# A minibinder for a Nocardia recombinase domain

How can one small protein cover nonpolar side chains while satisfying the charged ones beside them? This site, on a resolvase/invertase-type recombinase catalytic domain-containing protein from Nocardia, poses that problem with a loop tryptophan, an aliphatic helix patch and several basic residues.

Target sequence: MTRPYMAPRPLGSSLPKAVGYLRLELSGSAWEREELALLELAGQHRYDLVKTLRIGPQVWEPVSRLLIVVRRMGAEAVVTPTLDHVGAPEEVQRVCHLIVGSPGLILPRLNSFGGGR

Starting binder: GGEERKRRILERYKRRFARKRARGERLTEEDLRELARELAEVAVEYELDPREVYAEGSYELFDEDGLNPMTIEYHALFKEAFLEALEEARRRR

Predicted complex (target, then binder):
């Protein structure tokens, strides 16, 4: 058993937090299915998905916004359907892990020793 | 410094916009332009990264839900106003 039983509606989880990330112009009509898939993806990697961002094309600098949310929620990972949603994955990797659904990838946080890049 | 001034601006507008929402009022184009000018001026004066200042401003004041038409309109107006205000602030230096 990889997950302990939790009482209904716990205020917190023993799992580290993740934030989901969708760019709606890429998801198209699949956005709802992809949002549900991100919940499953986070669970498979043993993260508590605390929020999923559904970013429209009008949002300037969407990754900058994502990273503000990651920091404010204390998340340790971002989950996203494909790399196309992120653009420059290194920007996310400087802050946290990046977990990609298709192809199934884990892009780890960049090493912080010696000042991460 | 610049981070403190940015924070004070955001707190003031956060309270102002919260009061408008409580009264059922929508944000106006002028609300967004005023905010954009103040944030752009701080970014230029204190050499803050304008992309980060924009992202923080929009995060504190508007949700990011791309399915909400009001949010779509606010982001579009604020982006245009902020970029215009950045140009103006840079010309004055």
């Amino acid at each position: 058993m990889t997950r302990p039983y939790m009482a209904p509606r716990p205020l917190g989880s023993s799992l580290p937090k993740a934030v989901g990330y969708l760019r709606l112009e890429l998801s198209g009509s699949a956005w709802e299915r992809e949002e549900l898939a991100l919940l499953e993806l986070a669970g498979q990697h043993r993260y508590d998905l605390v929020k999923t961002l559904r970013i429209g094309p009008q949002v300037w600098e969407p990754v900058s916004r994502l990273l503000i949310v990651v920091r404010r929620m204390g998340a340790e990972a971002v989950v996203t359907p494909t790399l196309d949603h992120v653009g420059a994955p290194e920007e996310v990797q400087r802050v946290c892990h990046l977990i990609v659904g298709s192809p199934g990838l884990i892009l780890p946080r960049l090493n912080s020793f010696g000042g991460g890049r | 410094g610049g981070e403190e001034r940015k924070r004070r601006i955001l707190e003031r507008y956060k309270r102002r916009f919260a009061r408008k929402r409580a009264r059922g009022e929508r944000l106006t184009e002028e609300d967004l332009r005023e905010l954009a000018r103040e944030l752009a001026e701080v970014a230029v004066e204190y050499e803050l990264d304008p992309r980060e200042v924009y992202a923080e401003g929009s995060y504190e004041l508007f949700d990011e839900d791309g399915l909400n038409p009001m949010t779509i309109e606010y982001h579009a107006l604020f982006k245009e106003a902020f970029l215009e205000a950045l140009e103006e602030a840079r010309r004055r230096r």

The binder's helix 3 lies against target W60 and the helix bearing R65 and R72. The loop that follows meets the target's strand at R54, and helix 4 returns across target Q58 and W60.

All structures here are computer-generated, and all effects on binding are predicted from them rather than measured. Each round changes the template, the best binder so far, and is judged against it.

## Around the target's W60 loop

Problem 1. Binder Y54, in helix 3, rests against target W60. Would you expect Y54F to help this binder engage the target?

Solution. No, it should hinder engagement. The variant finds no reliable placement. Only a hydroxyl is removed, so that group may matter, although the starting contacts do not show why.

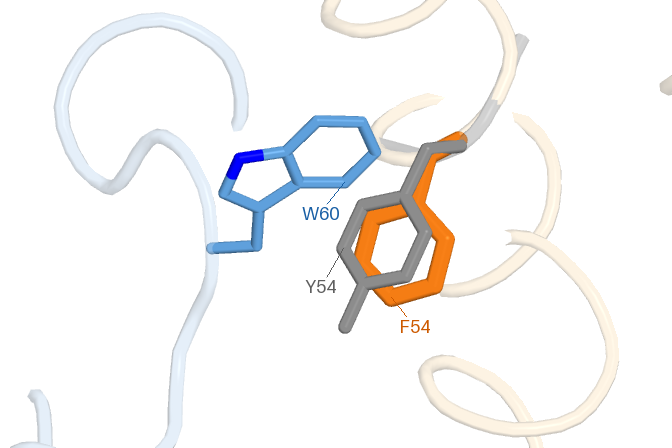
Y54F beside target W60, with the old side chain gray, the new one orange and target residues blue. Throughout, dashed lines are the polar contacts of just the one model drawn; some don't hold up in repeat predictions, and the text doesn't count them.

Problem 2. In binder helix 4, H75 touches target Q58 and V59, and F82 touches target W60. How does H75E with F82I look for binding?

Solution. Poor; predicted binding deteriorates, and the pose becomes uncertain. Losing an aromatic partner for W60 could contribute, but the pair cannot separate the effects.

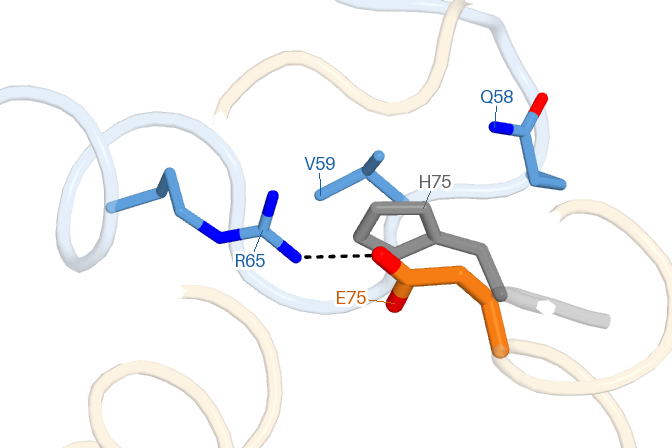
H75E with target Q58, V59 and R65.

Problem 3. Binder I72, also in helix 4, leans on target Q58, as does H75. Is it correct to say that I72E with H75E outperforms the template?

Solution. No; it is predicted to underperform, with no dependable pose. Acids one turn apart may repel each other, or position 72 may need a nonpolar group.

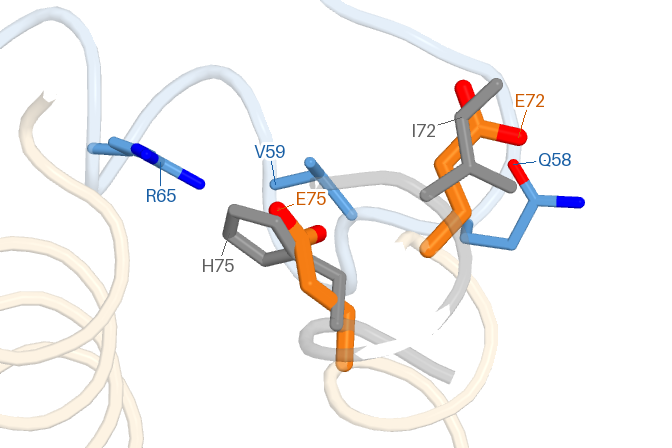
H75E and I72E with target Q58, V59 and R65.

## The binder's loop and flanking helices

Problem 4. Binder E64 forms salt bridges with target K51 and R65 and lies against L53 and I55. The backbone of binder G66 hydrogen-bonds to that of target R54. Does the E64D, G66D variant show enhanced affinity?

Solution. Yes, predicted affinity is enhanced, and the pair enters the template. D64 keeps the K51 bridge, while D66 touches target R54 and I55 and pairs with R65. Binder R51 gains a bridge to target E91 and binder Y54 a hydrogen bond to the W60 backbone, though binder S58 and F62 lose their bonds to R65. An extra acid plausibly suits this basic surface, but neither change is tested alone.

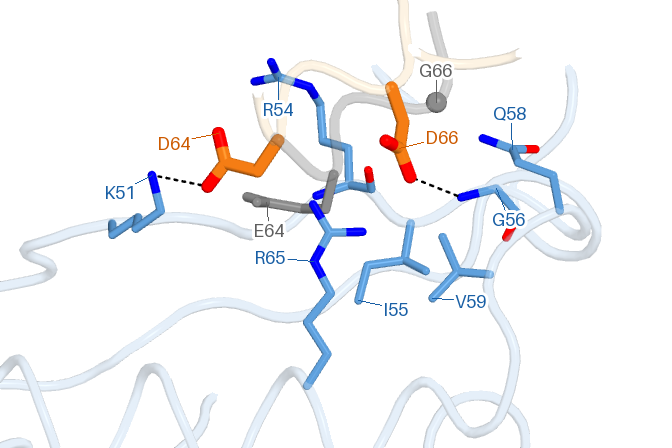
E64D and G66D with target K51, R54, I55, G56, Q58, V59 and R65.

Problem 5. Binder S58, in helix 3, now makes no consistent contact with the target. Would you expect S58A to help engagement?

Solution. No, it should hinder it severely, and no trustworthy pose emerges. The template's contacts do not explain this. The serine bonds to target R65 in the starting design, so its hydroxyl may still play a part.

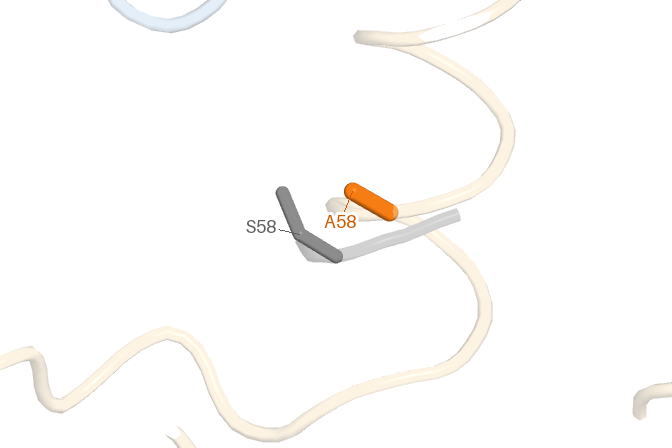
S58A, with no target residue near enough to draw.

Problem 6. Binder D64 pairs with target K51, while A76, in binder helix 4, grazes target Q58. How does D64T with A76V look for binding?

Solution. Very poor; modelled binding deteriorates sharply. T64 only brushes target R65, V76 still grazes Q58, and binder Y54 loses its bond to the W60 backbone. Neutral threonine cannot keep the K51 salt bridge, a likely cost, although valine may share the blame.

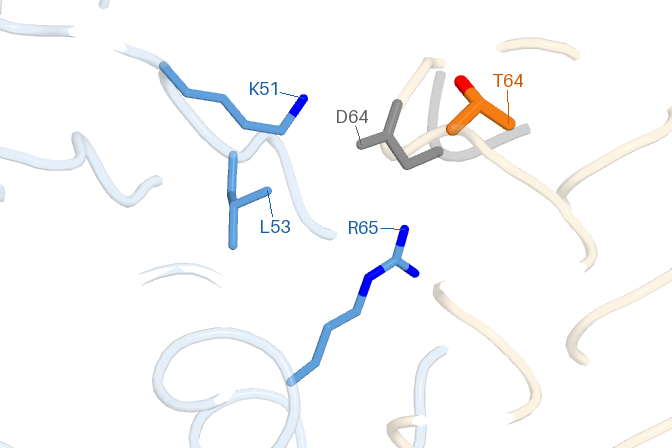
D64T with target K51, L53 and R65.

Problem 7. Binder H75 sits against target Q58 and V59. Is it correct to say that H75E alone outperforms the template?

Solution. Yes; it is predicted to outperform it and is carried forward. E75 keeps touching Q58 and forms a salt bridge with target R65. Binder D66 gives up R65 and hydrogen-bonds to the target's R54 backbone, while the bridge to target E91 lapses. Glutamate probably complements R65 better than histidine does. The losses in rounds 2 and 3 may therefore reflect the accompanying changes or the earlier loop.

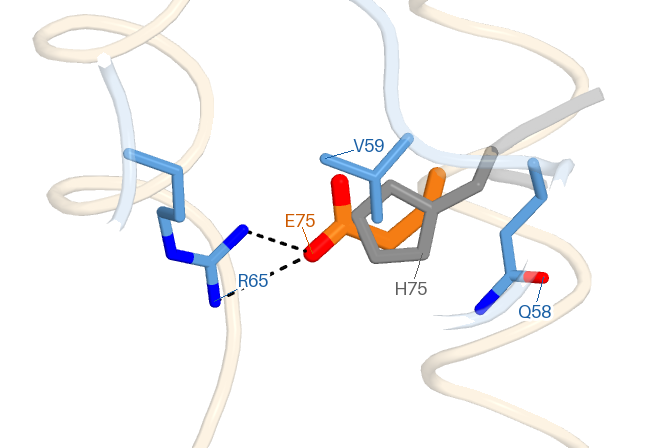
H75E with target Q58, V59 and R65.

## Along helices 3 and 4

Problem 8. Binder A76 makes only glancing contact with target Q58. Does the A76R variant show enhanced affinity?

Solution. No, computed affinity is diminished. R76 engages Q58 no more closely. Binder E75 gains contact with target V59, but binder L67 leaves target R54. The arginine may add bulk and positive charge near a basic surface without finding a partner.

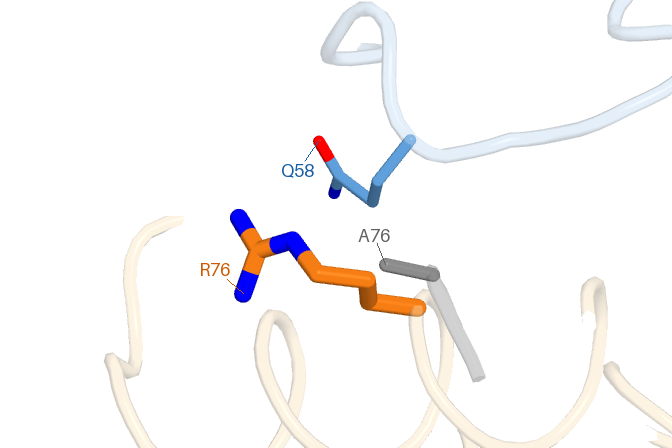
A76R beside target Q58.

Problem 9. Binder E56, in helix 3, forms a salt bridge with target R72, and A76 skims target Q58. Would you expect E56Q with A76R to help engagement?

Solution. No, it should hinder it greatly. Q56 lies against target I68 instead, R76 has no lasting contact, and binder Y54 and D66 lose their bonds to the target backbone. The drop exceeds that of A76R alone, suggesting that the lost charge matters.

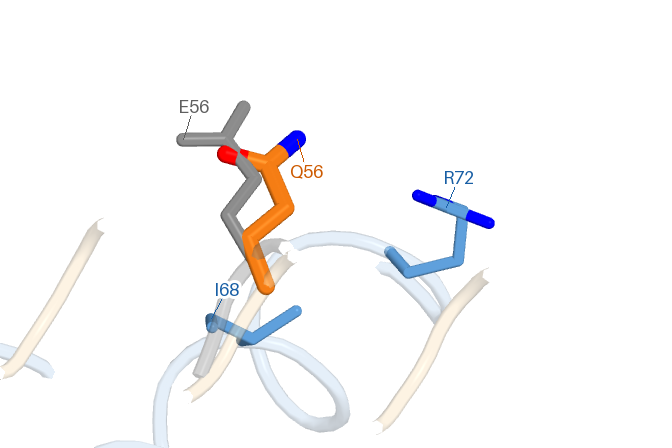
E56Q with target I68 and R72.

Problem 10. Binder Y59, in helix 3, nestles among target R65, I68, V69 and R72. How does Y59W look for binding?

Solution. Poor; predicted binding deteriorates. W59 keeps V69 and reaches target K51, but leaves R65, I68 and R72. The larger indole probably cannot sit where the tyrosine ring fits.

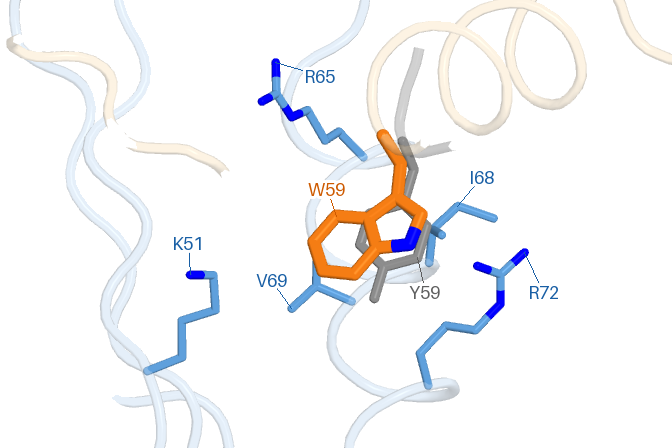
Y59W with target K51, R65, I68, V69 and R72.

Problem 11. Binder F78, in helix 4, has no regular contact with the target. Is it correct to say that F78L outperforms the template?

Solution. Yes; it is predicted to do better and becomes the template. L78 does not engage the target either. Binder R51 regains its bridge to target E91, while binder Y54 loses its bond to the W60 backbone. The effect looks indirect, perhaps a shift in how the binder's helices fit together.

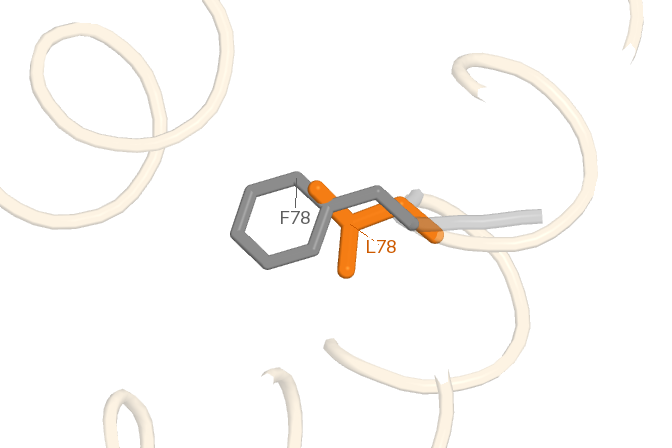
F78L, with no target residue near enough to draw.

## Across the interface and behind it

Problem 12. In the binder's loop, D64 holds target K51 by a salt bridge and a backbone hydrogen bond. D66 bonds to both the side chain and backbone of target R54. Does the D64E, D66P variant show enhanced affinity?

Solution. No, predicted affinity is greatly diminished. E64 makes no sustained contact, and P66 merely rests on target L24 and R54. Binder D65 and L67 also release R54, and the E91 bridge goes. Glutamate at 64 reaches K51 in the starting design, so proline, uncharged and conformationally restrictive, is the likelier but unproven cause.

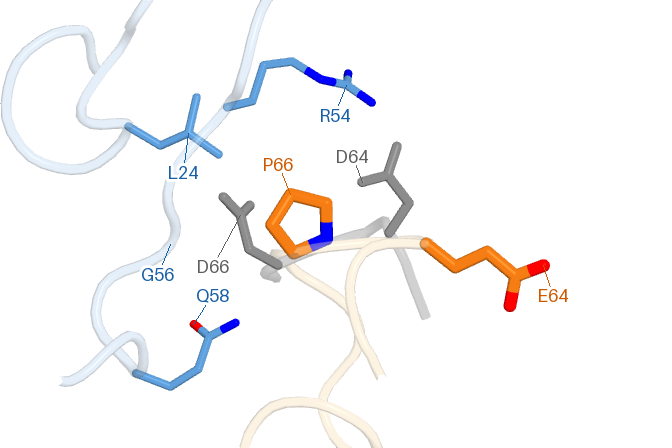
D66P and D64E with target L24, R54, G56 and Q58, the old binder laid onto the new pose.

Problem 13. Binder Y54 lies against target W60, and A76 lightly touches target Q58. Would you expect Y54V with A76R to help engagement?

Solution. No, it should hinder it badly. V54 still touches W60, while R76 finds no stable partner. Binder S58, which bonds to target R65 in this template, loses that contact, as does Y59, and the E91 bridge breaks. A small valine may seat helix 3 differently, though arginine carries its own cost.

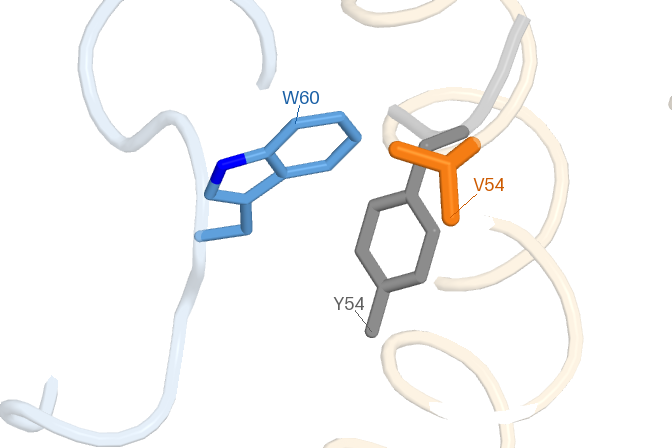
Y54V beside target W60.

Problem 14. Binder R21, in helix 1, makes no persistent contact with the target. How does R21K look for binding?

Solution. Unremarkable, with predicted binding about unchanged, so the template stands. K21 also stays clear of the target, and a swap that preserves charge away from the interface plausibly matters little.

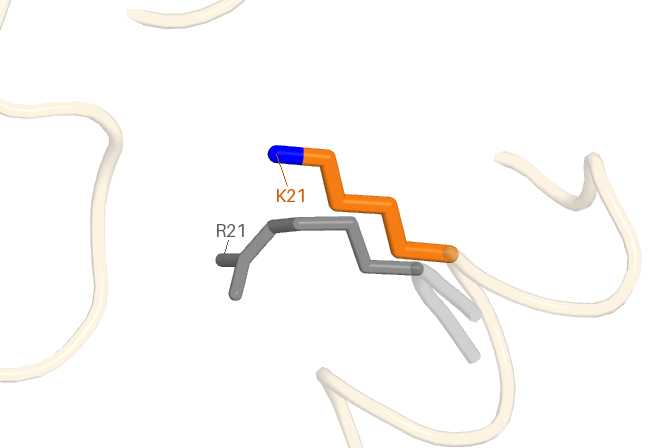
R21K, with no target residue near enough to draw.

Problem 15. Binder A76 still grazes target Q58, now in a template carrying L78. Is it correct to say that A76R outperforms this template?

Solution. No; it is predicted to underperform. R76 only skims Q58, while binder D65 and D66 lose their salt bridges to target R54 and D66 loses its backbone partner. As in round 8, arginine here seems to loosen the loop's hold on R54.

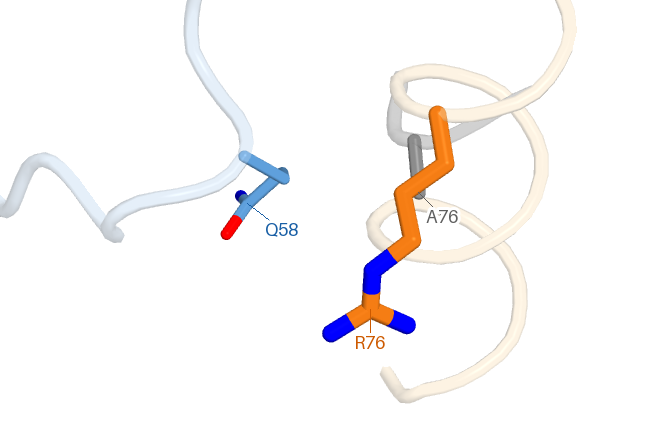
A76R beside target Q58.

Problem 16. Binder Y54 touches target W60, and binder E56 pairs with target R72. Does the Y54V, E56Q variant show enhanced affinity?

Solution. No, computed affinity is much diminished, and the binder cannot be placed reliably. Helix 3 gives up both a ring and a charge, and either loss could be responsible.

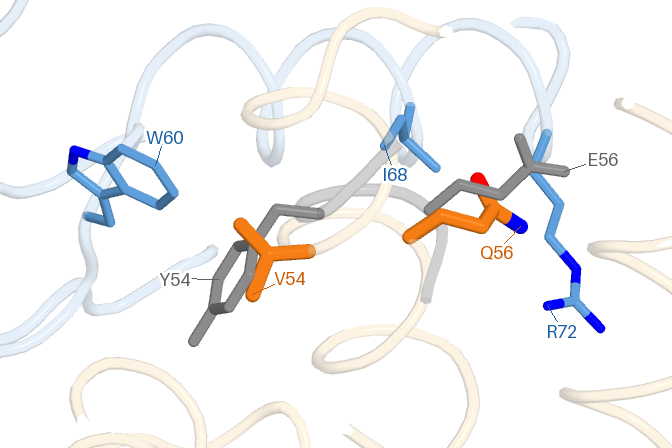
E56Q and Y54V with target W60, I68 and R72.

Problem 17. Binder E56 bridges to target R72. Would you expect E56Q by itself to help engagement?

Solution. No, it should hinder it strongly. Q56 only brushes target I68. Glutamine is nearly the same size but neutral, which points to charge as the important feature. This change could account for much of the loss in rounds 9 and 16.

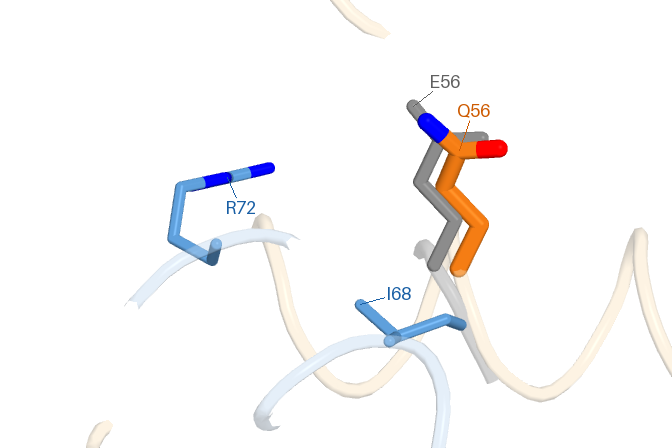
E56Q with target I68 and R72.

Problem 18. Binder F82, in helix 4, rests on target W60. How does F82I alone look for binding?

Solution. Very poor; predicted binding deteriorates steeply, leaving no credible pose. Branched isoleucine probably cannot replace a flat ring against the indole, which may also explain round 2.

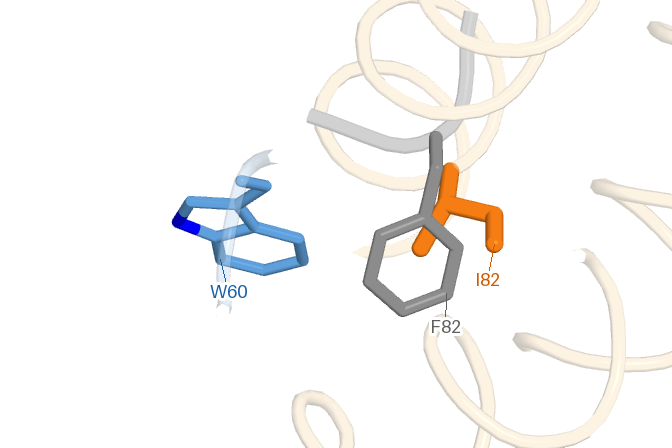
F82I beside target W60.

## What this target wants

The best design comes from round 11 and carries E64D, G66D, H75E and F78L. It is predicted to bind far better than the start, with a confidently modelled interface.

Final binder: GGEERKRRILERYKRRFARKRARGERLTEEDLRELARELAEVAVEYELDPREVYAEGSYELFDDDDLNPMTIEYEALLKEAFLEALEEARRRR

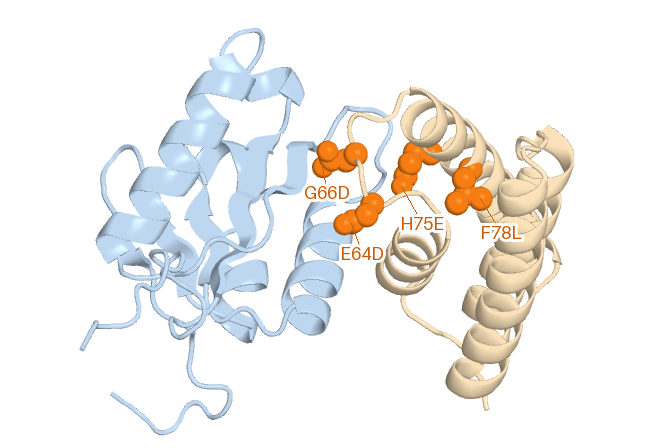
The final complex, with the target pale blue, the binder pale orange and side chains that differ from the start as orange spheres.

The predictions favor acids facing the target's basic residues: binder E56 and E60 at R72, E75 at R65, D64 at K51, and D65 and D66 at R54. Single changes support E56 and E75, the aspartates at 64 and 66 are supported as a pair, and E60 and D65 are untested.

They also favor particular rings: binder Y54 and F82 against target W60, and Y59 against the target's I68 and V69 patch. Binder S58 is best left with its hydroxyl near target R65, and leucine is preferred to phenylalanine at binder position 78, outside the direct interface.

The changes to avoid in the binder, on these predictions, are neutralizing E56, enlarging Y59 to tryptophan, replacing Y54 or F82 with the substitutes tried, and putting arginine at 76. Threonine at 64, proline at 66, glutamate at 72 and valine at 76 appear only in unfavorable pairs, so the case against each is less certain.